# Fitting a nanobody to a helix end, a strand and a loop

Glycine and alanine give a binder little to hold, and glutamine and threonine make a surface polar without giving it a charge to aim at. That is the problem posed by this site on UDP-N-acetylmuramate-alanine ligase from Bacteroidales. The binder is a 117-residue nanobody. Every structure and binding effect described here is a computational prediction, with no experimental measurement behind it.

Target sequence: MMNIETIESVYFVGAGGIGMSALVRYFLSKGKTVAGYDRTATPLTEELIAEGAQIHYEENVDLIPQACRNKKSTLVVLTPAVPEDHAELTYFRSNGFEIQKRAQVLGTITHSSKALCVQVHTERPPLRAWLRIYCISRM

Starting nanobody: QVQLQESGGGLVEAGGSLRLSCLGSGLDVSTYWMGWFRQAPGKEREFVASIRERGGTTNYADSVKGRFTISRDNAKNTVYLQMSSLKPEDTAVYYCAGYDSYYNRVWGQGTQVTVSS

A model of the two together, with the target as the first chain:
């Protein structure tokens, strides 16, 4: 199991959605390379690009950045909505990358930070999401 | 090797102005996304401002809109953050961020900005 310290890059197969945007922002704040694919440009994905994520909207293995091609330091994050035969997903699976769904990624963050829980927060309006990490020293 | 080097931090009174510089070495600041993040004591690093590749579209965190301006000078391979109407809550270490040609994240070492009330 990878931990935050060994991860240098995080690649999202399906970068859209409120819950995923919180993860994107978390990894950007930790100084990681963050890249991904999403099917459609939205105000949310354009906001993440403005914040430093490298998101493309064409299913194309050649668009995966070189920084995301080292399986020892790249965490792949998968949304369930992505088809099983997605070319980029196939690339990551066939090359033995660590692939996690959102809940697994939250568990990885919790374990690495010694936190008791990680909570996704949303704020309205405008709609934004972020992670709040709870580190409980006393109970 | 590829480096980003911040300068221009310091102590400034509330309401004052300061300009941060970020010099690129081994990368071209005009080609890829460049941005500024900041980290106040005990807080997570947060996005401040960015300037995108091609076209130079700028974006700002809500907390700094109207007060901060990001720009770049391609001839000097430098990105700037002009800060105006500074507030004590702007006190932080400011980091320049970008990417090399392989999309590896590149960070500077940071420059301290302290705004006294």
């Amino acid at each position: 199991m990878m931990n935050i310290e060994t991860i240098e890059s995080v690649y999202f197969v399906g970068a859209g959605g409120i819950g995923m945007s919180a993860l994107v922002r978390y990894f950007l704040s930790k100084g990681k390379t963050v890249a991904g694919y999403d099917r459609t440009a939205t105000p949310l994905t354009e906001e993440l690009i403005a914040e430093g994520a490298q998101i493309h909207y064409e299913e194309n293995v050649d668009l995966i950045p070189q920084a995301c091609r080292n399986k020892k330091s790249t965490l792949v994050v998968l949304t369930p909505a992505v088809p099983e035969d997605h070319a980029e997903l196939t690339y990551f699976r066939s090359n033995g990358f660590e692939i996690q769904k959102r809940a697994q990624v939250l568990g990885t963050i919790t374990h690495s930070s010694k936190a008791l829980c990680v909570q996704v927060h949303t704020e309205r309006p405008p709609l934004r999401a972020w992670l709040r990490i709870y580190c409980i020293s006393r109970m | 090797q590829v480096q980003l080097q911040e300068s221009g931090g310091g102590l400034v009174e509330a309401g004052g102005s300061l300009r941060l510089s970020c010099l690129g070495s081994g990368l071209d600041v005009s080609t890829y996304w460049m941005g500024w993040f900041r980290q106040a004591p005990g807080k997570e690093r947060e996005f401040v401002a960015s300037i995108r590749e091609r076209g130079g579209t700028t974006n700002y965190a809500d907390s700094v809109k109207g007060r901060f301006t990001i720009s770049r000078d391609n001839a000097k391979n430098t990105v700037y953050l002009q800060m105006s109407s500074l507030k004590p809550e702007d006190t932080a270490v400011y980091y320049c961020a970008g990417y090399d040609s392989y999309y590896n994240r590149v960070w500077g070492q940071g420059t301290q900005v302290t705004v006294s009330s």

Numbering runs sequentially along each chain, without an antibody scheme. In the starting model, the nanobody's Trp33, Phe47, Ser50, Arg52 and Asn59 gather around the target's helix end, from Glu46 to Gly52. The nanobody's CDR3 loop lies across target strand residues Thr33 and Gln54 and reaches the loop from Pro65 to Ala67, while framework Trp107 rests on target Gly31.

Each round makes one nanobody mutation in the reference, the best design so far, and is judged against it.

## CDR3 beside the target's Gln66 loop

Carrying N104H, the binder is predicted to attach much less firmly. Asn104 in CDR3 only grazes target Thr33 and Ala67, yet with histidine there the complex has no reliable pose. The ring may be hard to accommodate, but such light contacts do not explain the loss.

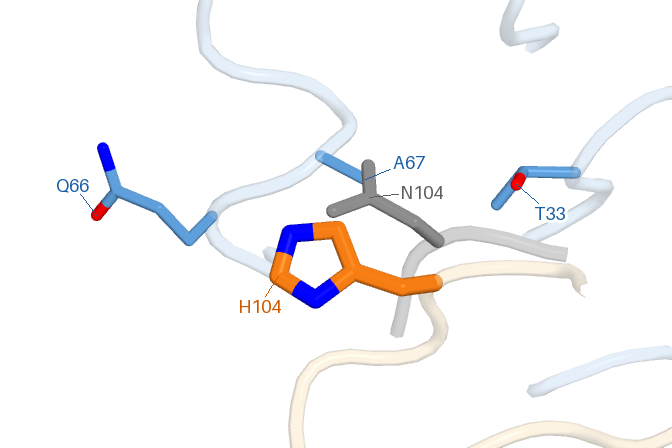
N104H, overlaid on the earlier pose near target Thr33, Gln66 and Ala67, with the old side chain gray, the new one orange and target residues blue. Dashes in these pictures mark polar contacts in a single prediction; the discussion ignores those that don't recur across predictions.

Once Y102Q is introduced, the modelled interaction strengthens, and this design becomes the reference. Glutamine does what tyrosine did in this CDR3 position, lying against target Gln66 and forming a backbone-to-backbone hydrogen bond with Ala67. A flexible amide may suit this polar neighbor better than a ring, though the contacts show no difference.

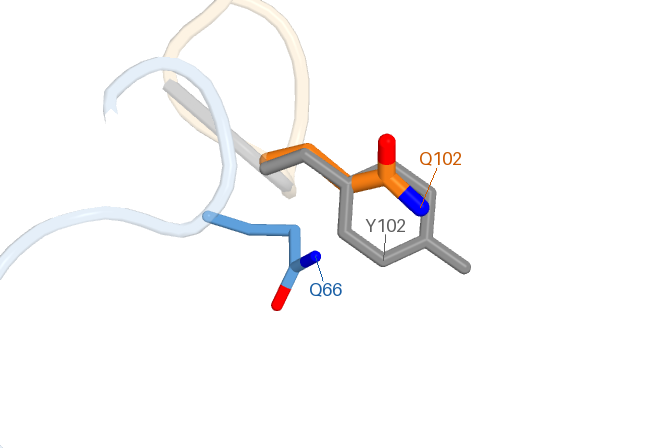
Y102Q beside target Gln66.

## Position 32 in CDR1

Were the binder to take on Y32P, the predicted result would be a loss of binding. Neither residue keeps a steady contact with the target. Proline restricts the backbone, so it could act indirectly by disturbing the nanobody's neighboring Trp33.

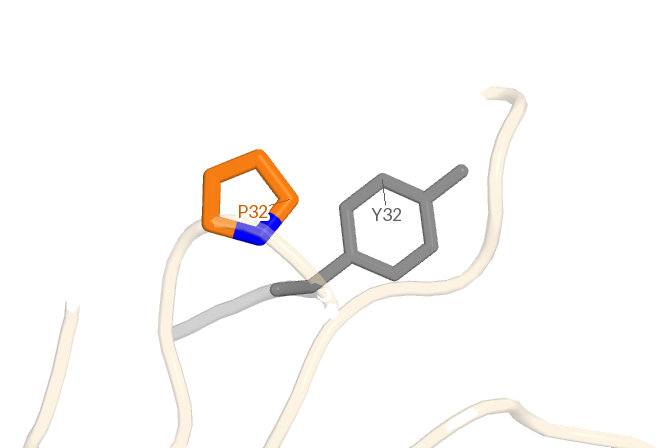
Y32P, with no target residue close enough to be drawn.

## CDR3 across target Thr33 and Gln54

With Y103E, the binder is expected to hold on far more weakly. Tyr103 lies against target Gln54 and Pro65, and its backbone hydrogen-bonds to Thr33. Glutamate keeps only the Pro65 contact. The nanobody's Tyr99 also leaves Thr33, and Gln102 loses both Gln66 and Ala67, suggesting that a short acidic side chain here unsettles much of the loop.

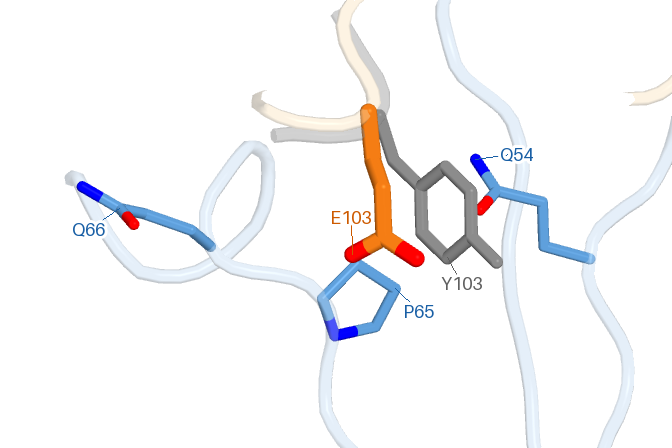
Y103E with target Gln54, Pro65 and Gln66.

Once R105S is in place, the predicted interaction weakens sharply. Arg105 spans target Gly31, Lys32 and Thr33, with a backbone hydrogen bond to Thr33. The serine variant yields no dependable model of the complex, perhaps because so short a side chain cannot cover that stretch.

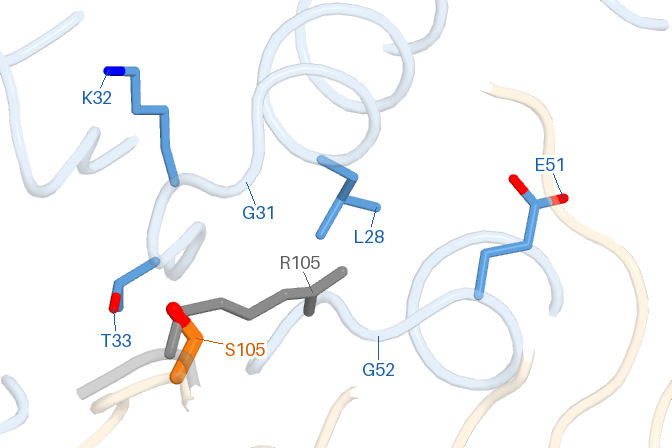
R105S overlaid on the earlier pose, near target Gly31, Lys32, Thr33 and Gly52.

Were the binder to adopt Y103H, predicted binding would stay about the same, so tyrosine remains. Histidine still touches target Gln54 and Pro65, and trades the hydrogen bond to Thr33 for backbone and side-chain bonds to Gln54. Meanwhile the nanobody's Tyr99 slips off Thr33, and Arg105 off Gly31 and Lys32. The gains and losses appear to cancel.

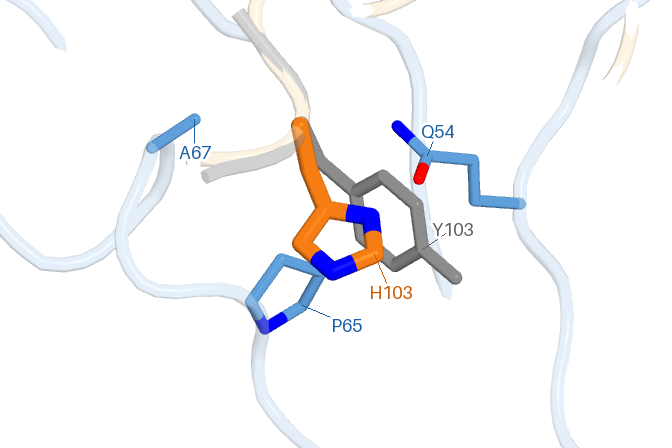
Y103H with target Gln54, Pro65 and Ala67.

Carrying Y103L, the binder is computed to attach much less firmly. Leucine touches target Gln54 but gives up Pro65 and the hydrogen bond to Thr33. The nanobody's Tyr99 loses its packing against Thr33 and Gly52, and Gln102 against Gln66. Hydrophobic contact alone seems insufficient here.

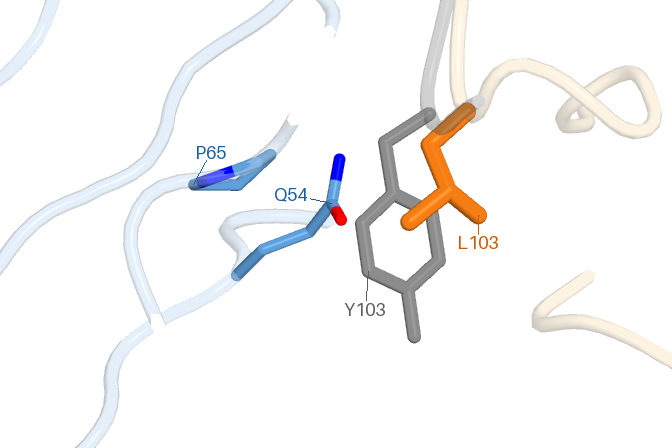
Y103L with target Gln54 and Pro65.

Once R105Y is introduced, the modelled interaction falls off steeply. No convincing arrangement of the complex replaces the one in which arginine covers target Gly31 through Thr33. Tyrosine restores the bulk that serine lacked, so size alone is probably not what this position needs.

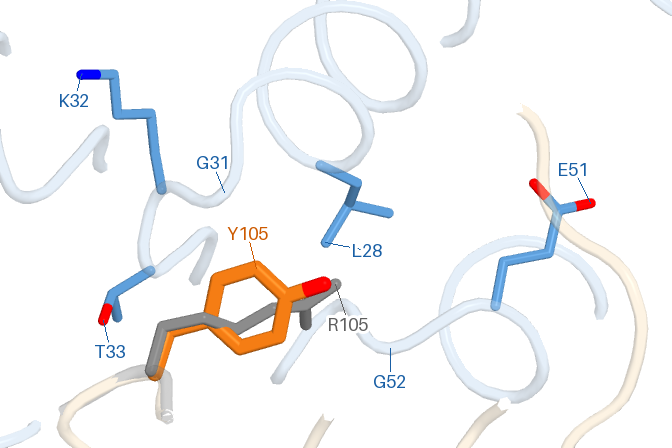
R105Y overlaid on the earlier pose, near target Gly31, Lys32, Thr33 and Gly52.

Were the binder to take on Y103R, predicted binding would improve, and the mutation joins Y102Q in the reference. Arginine keeps the packing against target Gln54 and Pro65, while its backbone hydrogen bond moves from Thr33 to Gln54. Around it, the nanobody's Asn104 settles against Ala67 and Arg105 gains a hydrogen bond to the Gly52 backbone. These changes seem to outweigh Tyr99's lost packing against Thr33 and Gly52, and Arg105's against Gly31. A long, flexible side chain with a polar tip may let the loop sit more comfortably.

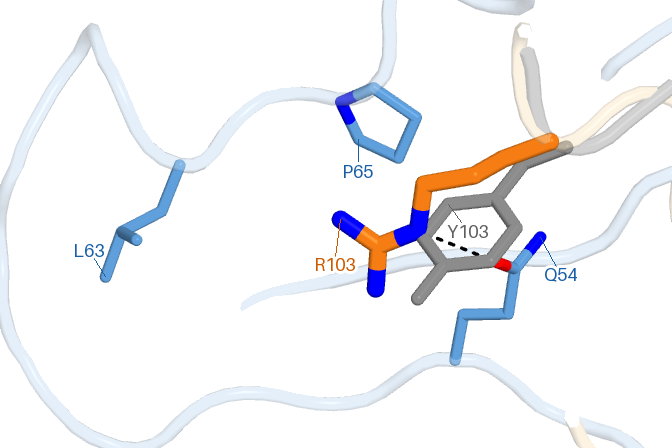
Y103R with target Gln54, Leu63 and Pro65.

Carrying Y99W, the binder is expected to grip far less firmly. Tyr99 now hydrogen-bonds to the backbone of target Gly52 and leans on Gln54. Tryptophan keeps only the Gln54 contact. The missing bond is one possible cause, and the larger ring's fit is another.

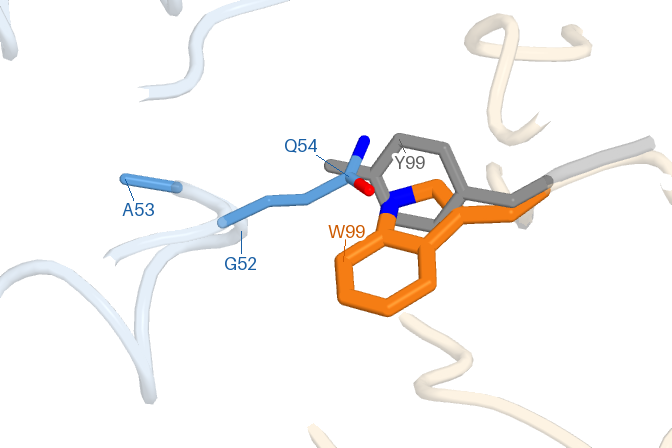
Y99W with target Gly52, Ala53 and Gln54.

Once R105W is made, the predicted interaction becomes much weaker. In this reference, Arg105 lies against target Thr33, bonds to it through its own backbone, and also bonds to the backbone of Gly52. With tryptophan, the binder's placement is uncertain. A rigid indole presumably cannot copy arginine's reach and hydrogen bonding.

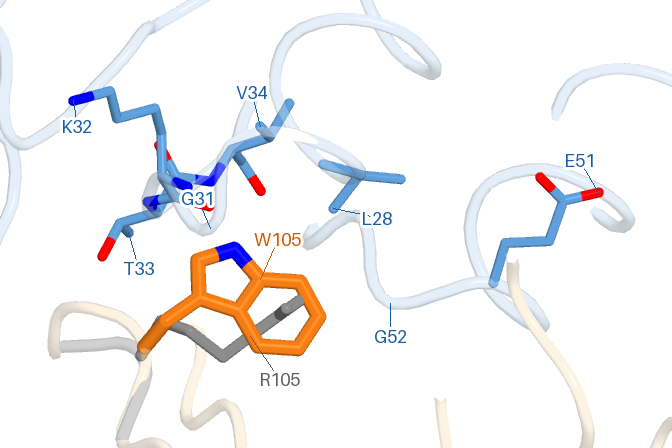
R105W overlaid on the earlier pose, near target Gly31, Thr33, Val34 and Gly52.

Were the binder to acquire R103W, the result would be a large predicted loss of binding. Tryptophan touches target Gln54, but its backbone bond switches back to Thr33 and it loses Pro65. The nanobody's Arg105 also stops packing against Thr33. Tyrosine, histidine and arginine each touch both Gln54 and Pro65, whereas glutamate, leucine and tryptophan each miss one, so bridging the pair appears to matter.

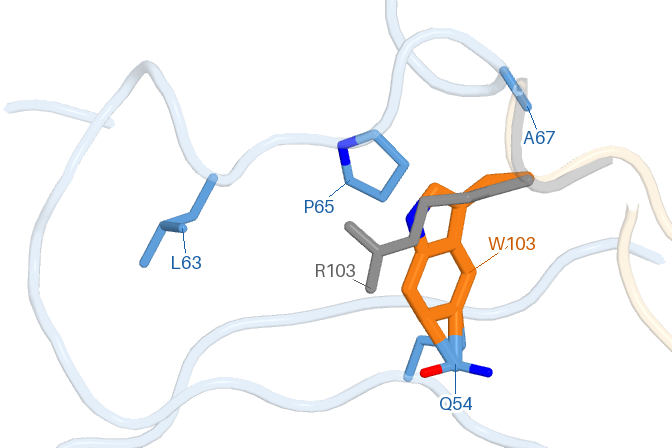
R103W with target Gln54, Leu63, Pro65 and Ala67.

With Y99D, the binder is predicted to attach far more weakly. Tyrosine's contacts with target Gly52 and Gln54 give way to a complex with no trustworthy pose. A carboxylate may be unwelcome near the Gly52 carbonyl, since both accept hydrogen bonds and neither donates one.

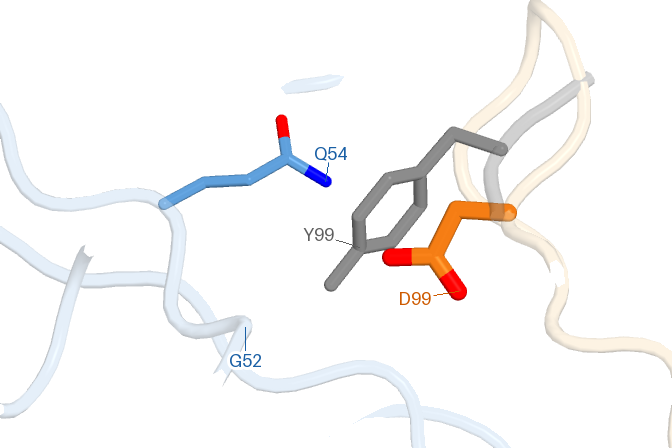
Y99D with target Gly52 and Gln54.

Once Y99T is introduced, the computed interaction strengthens, and the mutation is carried forward with Y102Q+Y103R. Threonine drops the hydrogen bond to target Gly52 and only brushes Gln54, so direct contacts do not account for the gain. That bond is evidently dispensable, making bulk a likelier problem for tryptophan and charge for aspartate. A small, neutral residue may simply leave the rest of CDR3 room to settle.

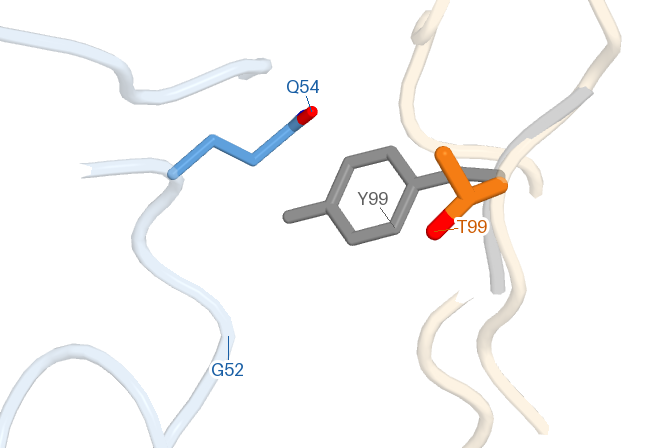
Y99T with target Gly52 and Gln54.

Were the binder to take on R105K, predicted binding would drop heavily. Lysine keeps the packing against target Thr33 and the bond to the Gly52 backbone, but loses the backbone bond to Thr33. The nanobody's Gln102 parts from Gln66 and Ala67, and Trp107 loses its hydrogen bond to the Gly31 backbone. A new bond from nanobody Glu44 to target Ser29 does not compensate. Positive charge alone seems inadequate, which points to the shape and multiple donors of arginine's guanidinium group.

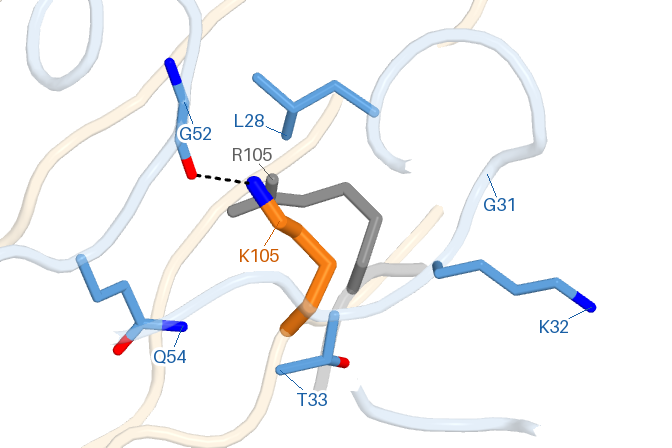
R105K with target Gly31, Thr33, Gly52 and Gln54.

## CDR1 at the helix end

Carrying W33F, the binder is expected to attach much less firmly. The nanobody's Trp33 hydrogen-bonds to the backbone of target Ala50 and covers Glu51 and Gly52. With phenylalanine, the model finds no credible binding position. Helix ends expose backbone carbonyls, and the indole NH probably serves one of them. Phenylalanine lacks that donor and is also smaller, so either difference could count.

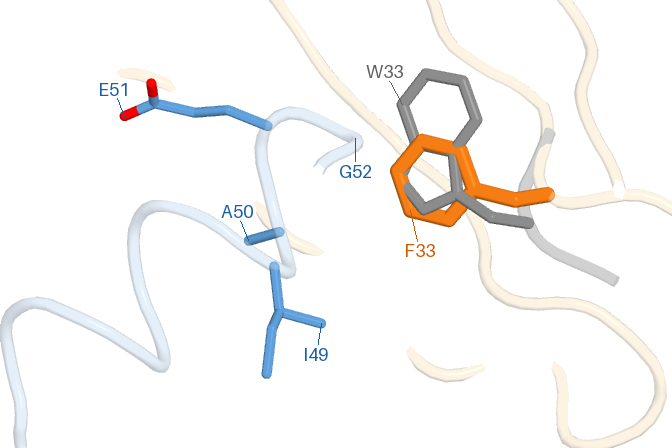
W33F with target Ile49, Ala50, Glu51 and Gly52.

## CDR3 between target Thr33 and Gly52

Once R105N is introduced, the predicted interaction weakens greatly. Arginine links target Thr33 and Gly52, whereas the asparagine variant has no well-defined pose. Its amide can donate hydrogen bonds, but likely sits on too short a stalk to make the same connection.

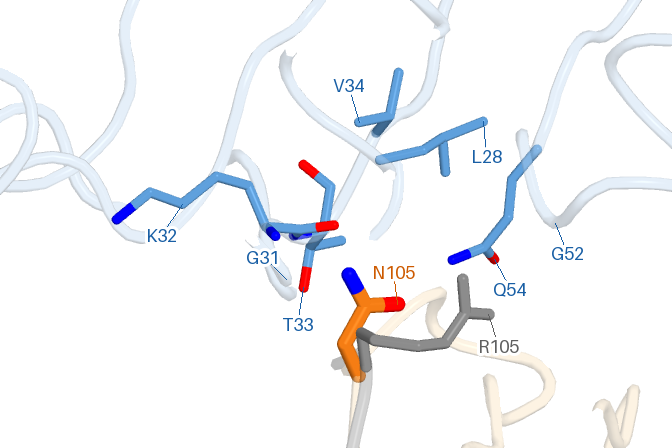
R105N overlaid on the earlier pose, near target Gly31, Thr33, Gly52 and Gln54.

## The resulting complex

The best design overall carries Y99T+Y102Q+Y103R, all in CDR3. It is predicted to bind far better than the starting nanobody, and its interface is modelled with confidence.

Final nanobody: QVQLQESGGGLVEAGGSLRLSCLGSGLDVSTYWMGWFRQAPGKEREFVASIRERGGTTNYADSVKGRFTISRDNAKNTVYLQMSSLKPEDTAVYYCAGTDSQRNRVWGQGTQVTVSS

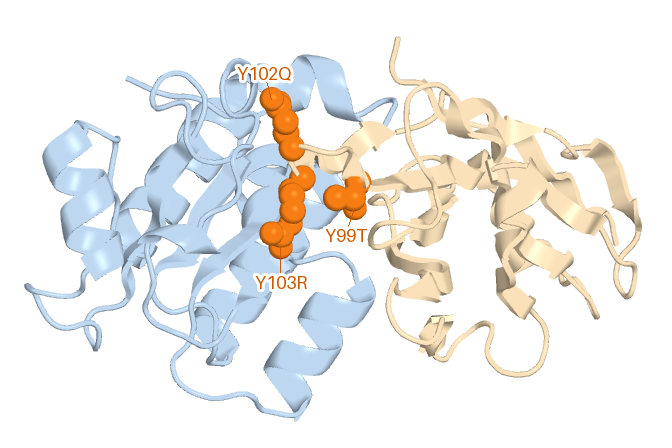
The whole final complex, with the target pale blue, the binder pale orange and the side chains that differ from the start as orange spheres.

## What this target asks of a binder

The predictions favor a binder that hydrogen-bonds to the target's exposed backbone. At the helix end, they favor tryptophan at nanobody position 33, bonding to Ala50 and covering Glu51 and Gly52. The nanobody's Phe47, Ser50 and Asn59 also meet Ala50, Arg52 forms a salt bridge with Glu46, and Trp107 bonds to Gly31, though none of these was varied.

In CDR3, the models prefer arginine at 105, linking target Thr33 and Gly52, and a side chain at 103 that bridges Gln54 and Pro65, with arginine the best of those tried. They also favor glutamine at 102 beside Gln66, asparagine at 104 against Ala67, and a small, neutral threonine at 99.

They argue against acidic residues or tryptophan at 99 and 103, leucine at 103, histidine at 104, proline at 32 and phenylalanine at 33. Every replacement tried for Arg105 is predicted to be costly, even lysine.